A tyrosine on a helical face of the flagellar protein FliJ from Jeongeupia sits at the heart of this site, among other aromatic and aliphatic side chains and bordered by charged ones. The design set against it is a 74-residue minibinder. All structures and binding outcomes described here come from computation, and none has been measured.

Target sequence: MAKFRFEFLLEMAQEARERAVAAMSEAQAAEQGARDRLAQIRHYADEYRQRLTRSAQAGITVVQFRDYQLFLGKLDDATKQQAAEVARLAGETEAALARFAECEKKLKAYEALKTRHASQQSKLELAREQKLLDEFNSRRR

Starting design: EEEDDDDDDDDEEIASSMLSFLASIASSGADGDDAFLISLFLSLISDDSDDFSDPAIVPFLAFFIEFLRRSRRR

A model of the two together, with the target as the first chain:
Amino acid sequence: MAKFRFEFLLEMAQEARERAVAAMSEAQAAEQGARDRLAQIRHYADEYRQRLTRSAQAGITVVQFRDYQLFLGKLDDATKQQAAEVARLAGETEAALARFAECEKKLKAYEALKTRHASQQSKLELAREQKLLDEFNSRRR
Amino acid sequence: EEEDDDDDDDDEEIASSMLSFLASIASSGADGDDAFLISLFLSLISDDSDDFSDPAIVPFLAFFIEFLRRSRRR
Repeated sequence: MAKFRFEFLLEMAQEARERAVAAMSEAQAAEQGARDRLAQIRHYADEYRQRLTRSAQAGITVVQFRDYQLFLGKLDDATKQQAAEVARLAGETEAALARFAECEKKLKAYEALKTRHASQQSKLELAREQKLLDEFNSRRR
Repeated sequence: EEEDDDDDDDDEEIASSMLSFLASIASSGADGDDAFLISLFLSLISDDSDDFSDPAIVPFLAFFIEFLRRSRRR
């Protein structure tokens, strides 16, 4: 059987695809961790806002209300920072997905070349067998 | 020192006790989620003066500790 000239490149494309899968998995895990942290901050902030509302309805001093509002502002800033981190990591996940798609496209291109090469070898072998059969039949007569 | 000033001193002791408790949880190898929230909360209550003895932080500490306890109950 004739050698497929790009077998080494096919193996390299397979390895690149596997590395892209691993990078994608890491990016997805990092993004999920950041989303969990954001959810924790948001849950705490939500309960904190509810406490402020109840305290204000029950009556608090102007100083107490101001202290609550200042802390809520700091908490909102921390929420924004964590949301930006989630967005950054989501961008890295999208980049990893795009790289995987590129690797998959290259691998499929090399697989198609290998399939075409195998088909051409089968055609040549079949033509050779038909030629030998034709020569055999001719000789008998 | 008379009892009419003792409320501020008691709040400082309560705040210091609560801060020690939170530091102990963070040090003892609590899961990353608890350590993250404790670290975040401590950084938020630490302003430019960096004084944890201010009794105004006691309500924030009490609420945060109760929130952590609710988060751990499953």

At the start, binder helix 2 lays F36, L40, F41 and L44 across a patch that includes target I41, F71, L75 and A78. Helix 3 sets F60, F63, F64 and F67 around the central tyrosine, target Y44, and its neighbor Y48, while binder R70 forms a salt bridge with target E47. Each candidate is made from, and compared with, the best design so far, called the template.

## Candidate 1: positions 60 and 64

F60->N and F64->L, both in helix 3, together have a roughly neutral predicted effect, so the template stays. F60 lies against target Y48, D67 and Y68, whereas N60 hydrogen-bonds to Y48 and touches F71. L64 keeps the contact with target Y44, and elsewhere some contacts form as others lapse. The hydrogen bond may offset the lost aromatic surface.

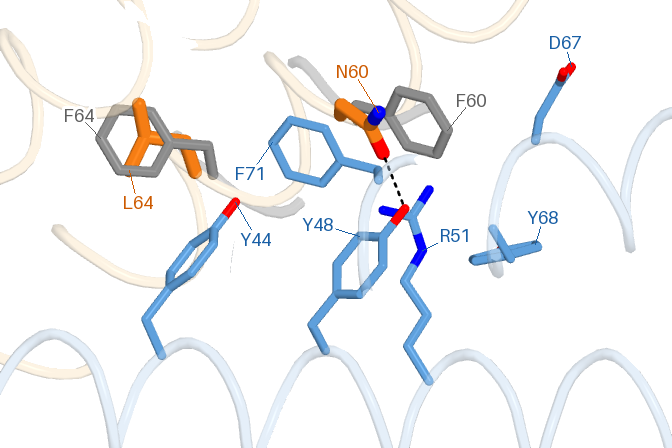
F60->N and F64->L, with old side chains in gray, new ones in orange, and target residues including Y44, Y48 and F71 in blue. The close-ups each come from a single predicted structure, whose polar contacts are dashed; a bond that most other predictions lack is treated as absent in the text.

## Candidate 2: position 37

L37->H, in helix 2, gives a far poorer predicted binder and is dropped. The leucine rests on target Q40; with histidine, the binder cannot be placed reliably. A polar, rigid ring may fit badly in this hydrophobic face, though the Q40 contact alone does not explain so large a loss.

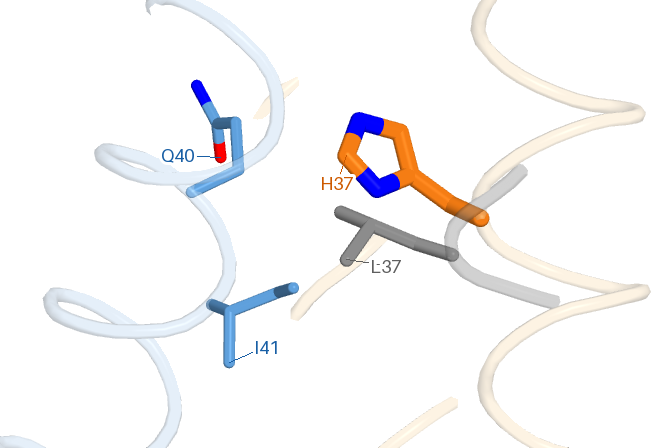
L37->H beside target Q40 and I41.

## Candidate 3: positions 50 and 71

The pair D50->L and S71->Q is computed to be favorable and enters the template. Neither original residue has a lasting target contact. L50, in the loop between helices 2 and 3, now nestles against target L70, F71 and K74, and binder D47 gains a salt bridge to K74. Q71, in helix 3, only grazes target Q40. Covering hydrophobic surface with leucine seems the likelier source of the gain, but neither substitution is tested alone.

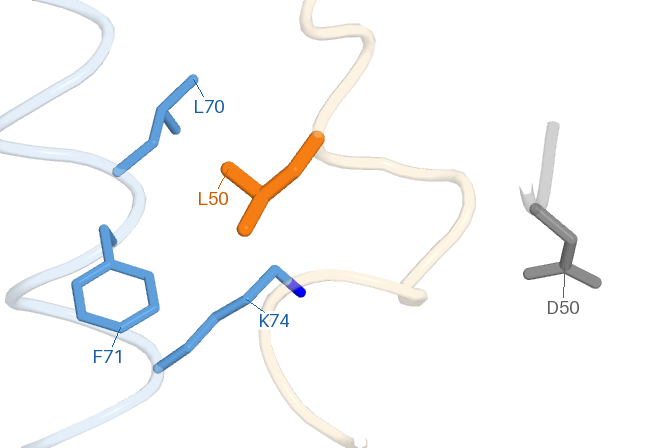
D50->L with target L70, F71 and K74, the old binder laid onto the new pose.

## Candidate 4: positions 60 and 67

With F60->D and F67->R in helix 3, the predicted effect is strongly negative, and neither is kept. In the template, F60 meets target Y48, D67, Y68 and F71, while F67 covers target H43, Y44 and E47. The candidate has no dependable pose. Both rings give way to charges, and the new aspartate may be repelled by target D67, but the two effects cannot be separated.

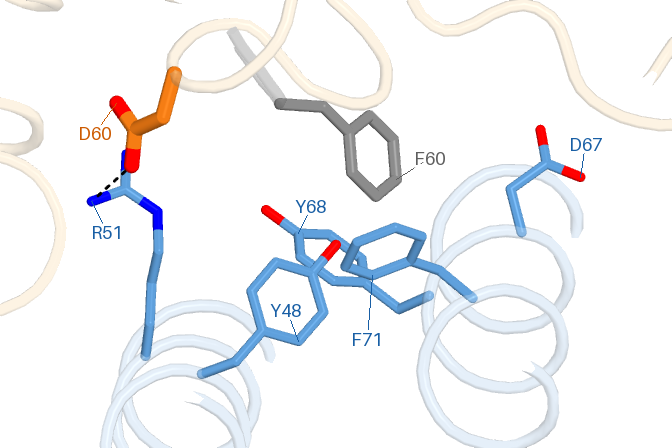
F60->D among target Y48, R51, D67, Y68 and F71.

## Candidate 5: positions 36 and 41

F36->V with F41->W makes a much poorer predicted binder, leaving the template unchanged. In helix 2, F36 lies on target R37 and I41, and F41 on target F71. After the substitutions, no convincing complex emerges. Valine has less reach and suits a helix less well, while tryptophan may be too bulky; either could be responsible.

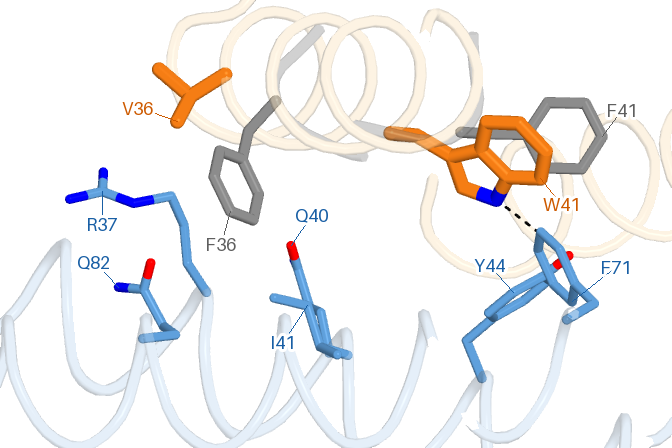
F36->V and F41->W with nearby target residues, including R37, I41, Y44 and F71.

## Candidate 6: positions 63 and 67

Together, F63->L and F67->L are computed to be highly unfavorable and are discarded. F63 spans target Y44, E47, Y48 and R51, and F67, a turn along helix 3, shares Y44 and E47. With two leucines, the binder's placement becomes uncertain. Hydrophobicity alone appears insufficient at one or both positions, perhaps because leucine lacks a broad, flat face.

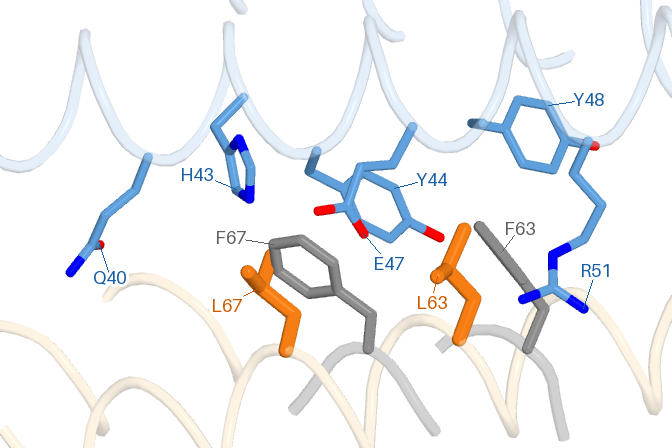
F63->L and F67->L facing target H43, Y44, E47, Y48 and R51.

## Candidate 7: positions 47 and 50

The loop substitutions D47->Y and L50->M have a negative predicted effect and are not adopted. D47's salt bridge to target K74 disappears, as does L50's packing against target L70, F71 and K74, and neither replacement holds a steady contact. Tyrosine lacks the charge to pair with lysine, and flexible methionine may settle less readily than leucine.

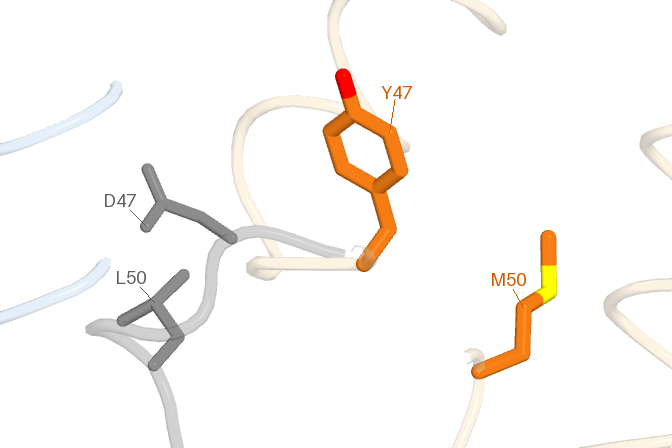
D47->Y and L50->M, the old binder laid onto the new pose, with no target residue near enough to draw.

## Candidate 8: position 55

P55->E, near the start of helix 3, yields a better predicted binder, which becomes the template. Neither residue engages the target consistently, so contacts do not explain the gain. Glutamate often suits the first turn of a helix, and an effect on the binder's own shape is possible.

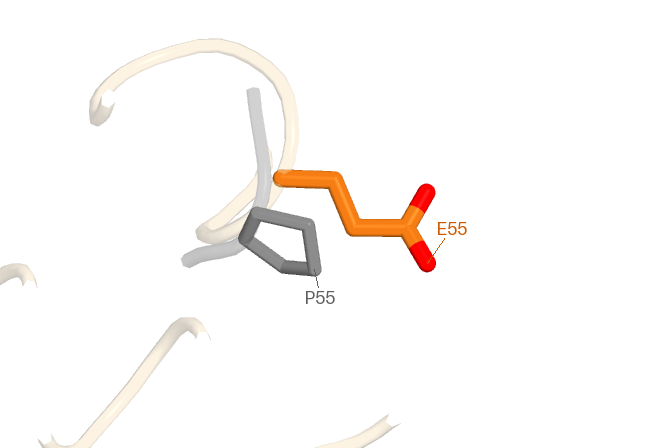
P55->E, with no target residue close enough to show.

## Candidate 9: positions 40 and 63

For L40->R with F63->H, the predicted effect is severely negative, and the template stands. L40 in helix 2 sits against target I41 and A78, and F63 in helix 3 against target Y44, E47, Y48 and R51. No trustworthy pose remains. Arginine would put a charge into a nonpolar patch, and histidine is smaller and more polar than phenylalanine, so both may contribute.

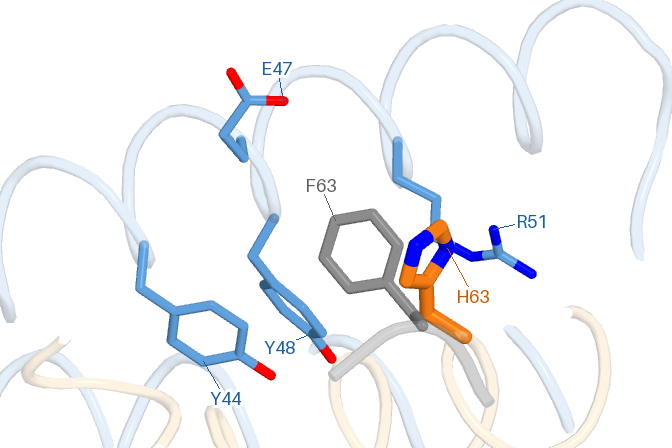
F63->H with target Y44, E47, Y48 and R51, the candidate laid onto the earlier design's pose.

## Candidate 10: position 67

F67->L alone produces a far poorer predicted binder and is set aside. Without the ring over target H43, Y44 and E47, the binder has no well-defined position. This isolates one half of candidate 6 and suggests that position 67 needs phenylalanine's size or flatness. The effect of F63->L alone remains unknown.

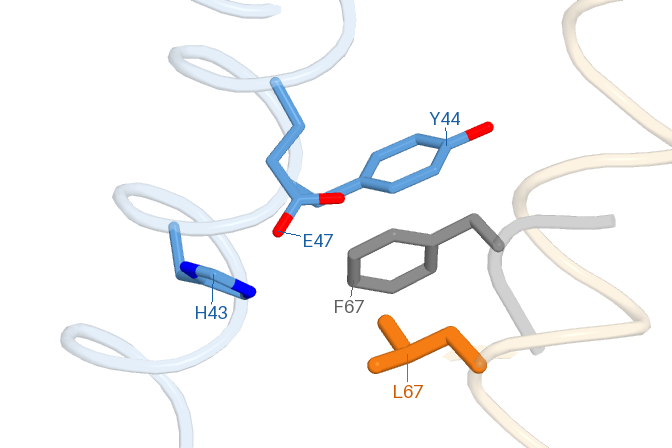
F67->L next to target H43, Y44 and E47.

## Candidate 11: position 36

F36->S is computed to be very unfavorable and is not retained. The helix 2 ring covers target R37 and I41, and the serine version cannot be docked with confidence. A small polar side chain probably leaves that surface uncovered. Candidate 5, which also shrinks this residue, is consistent with a need for bulk.

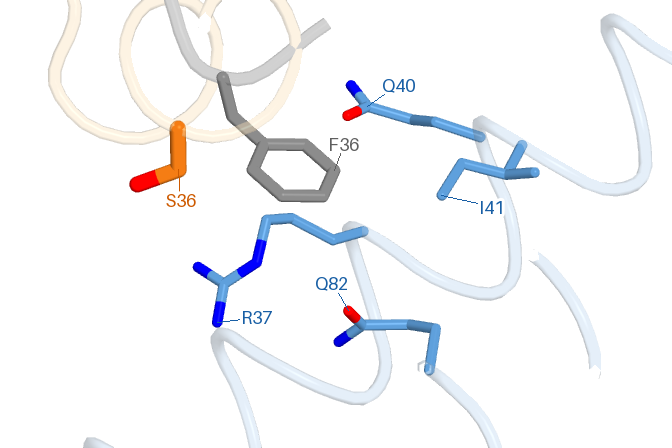
F36->S near target R37, Q40, I41 and Q82.

## Candidate 12: position 37

L37->H, now on the updated template, again has a large negative predicted effect and is dropped. Here the leucine only brushes target Q40, yet histidine still leaves the complex unresolved. So slight a contact cannot account for the result; L37 may instead help the binder's helices pack together.

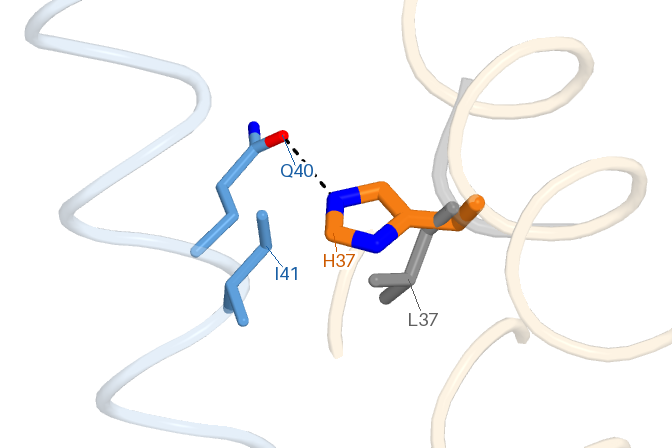
L37->H alongside target Q40 and I41.

## Candidate 13: positions 64 and 67

Combining F64->L and F67->K gives a much poorer predicted binder, so neither goes forward. Both helix 3 rings touch target Y44, with F67 also reaching H43 and E47, and no reliable pose survives their replacement. Since F64->L is tolerated in candidate 1, suspicion falls on the lysine. A positive charge near target E47 apparently cannot stand in for the ring.

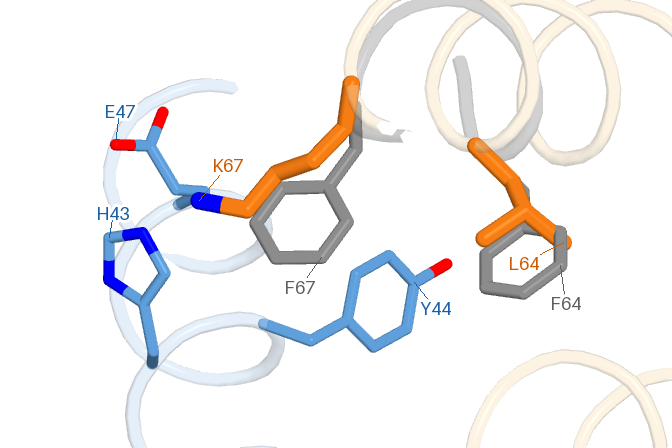
F64->L and F67->K with target H43, Y44 and E47, the candidate laid onto the earlier design's pose.

## Candidate 14: position 52

The loop substitution F52->M is computed to be about neutral, and the template keeps F52. Methionine leans on target D67 as phenylalanine does, which suggests that this contact does not require an aromatic ring.

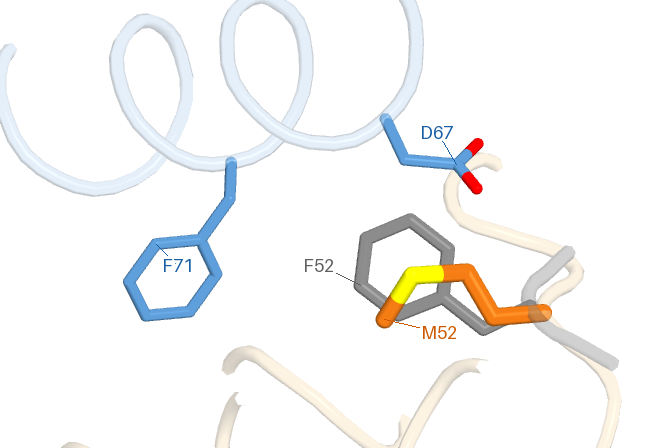
F52->M by target D67 and F71.

## Candidate 15: positions 52 and 60

When F52->P accompanies F60->Y, the predicted effect is negative, and the template holds. Proline gives up this loop position's contact with target D67. In helix 3, Y60 still meets target Y48, D67 and F71, losing Y68 but hydrogen-bonding to the D67 backbone. Binder D33 also loses a backbone hydrogen bond with target Q40. Proline may constrain the loop awkwardly, though a cost from tyrosine cannot be excluded.

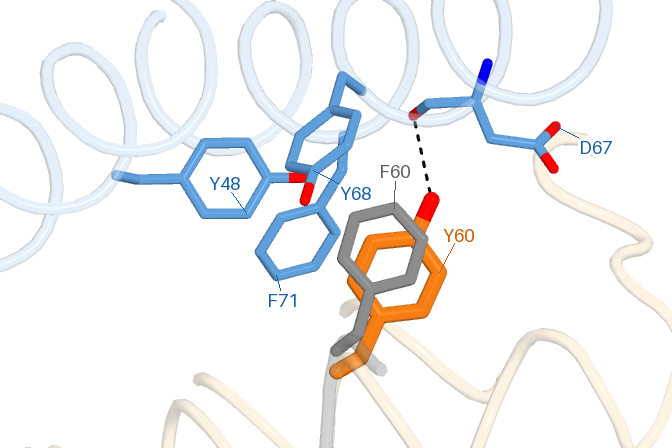
F60->Y among target Y48, D67, Y68 and F71.

## Candidate 16: positions 51 and 60

D51->G and F60->N together have a positive predicted effect, and both are kept. Where D51 has no steady contact, G51 makes a backbone hydrogen bond to target R66, and nearby loop residue S53 gains hydrogen bonds to target D67. N60 trades the ring's broad packing for a hydrogen bond and contact with target Y48. In helix 2, L44 and I45 lose touch with target L75 and F71, respectively. Glycine may let the loop bend closer, and the neutral result with N60 in candidate 1 fits that reading, but neither substitution is isolated.

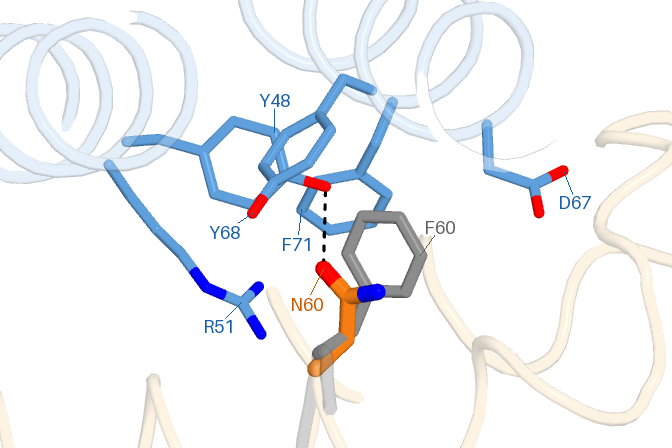
F60->N amid target Y48, R51, D67, Y68 and F71.

## The resulting design

Candidate 16 is the best overall, carrying D50->L, D51->G, P55->E, F60->N and S71->Q. It is a far better predicted binder than the starting design, with moderate confidence in the modelled interface.

Final sequence: EEEDDDDDDDDEEIASSMLSFLASIASSGADGDDAFLISLFLSLISDDSLGFSDEAIVPNLAFFIEFLRRQRRR

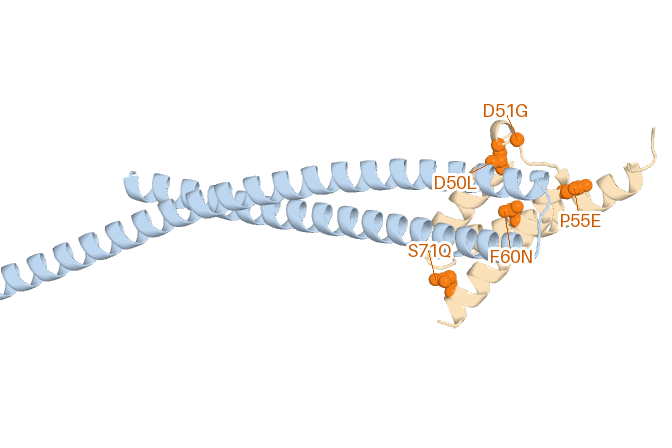
The final complex, with the target in pale blue, the binder in pale orange, and side chains that differ from the start as orange spheres.

## What this target wants

The predictions favor large hydrophobic side chains on both contacting helices. The clearest cases are phenylalanine at binder position 67, over target H43, Y44 and E47, and at 36, over target R37 and I41. Leucine is strongly preferred to histidine at 37 despite little target contact. Binder L40, F41 and F63 also look worth keeping, although that evidence comes only from paired substitutions.

In the loop, the favored arrangement has an acid at 47 paired with target K74, leucine at 50 against target L70 and F71, and glycine at 51 with serine at 53 hydrogen-bonding to target R66 and D67. Glutamate is preferred to proline at 55, for reasons the contacts do not reveal. There is latitude for methionine at 52 and, in the combinations tried, for leucine at 64 and an asparagine at 60 that bonds to target Y48.

The predictions argue against shrinking binder F36 or F67, placing charges on the hydrophobic helix faces, and giving up the loop's contacts with the target.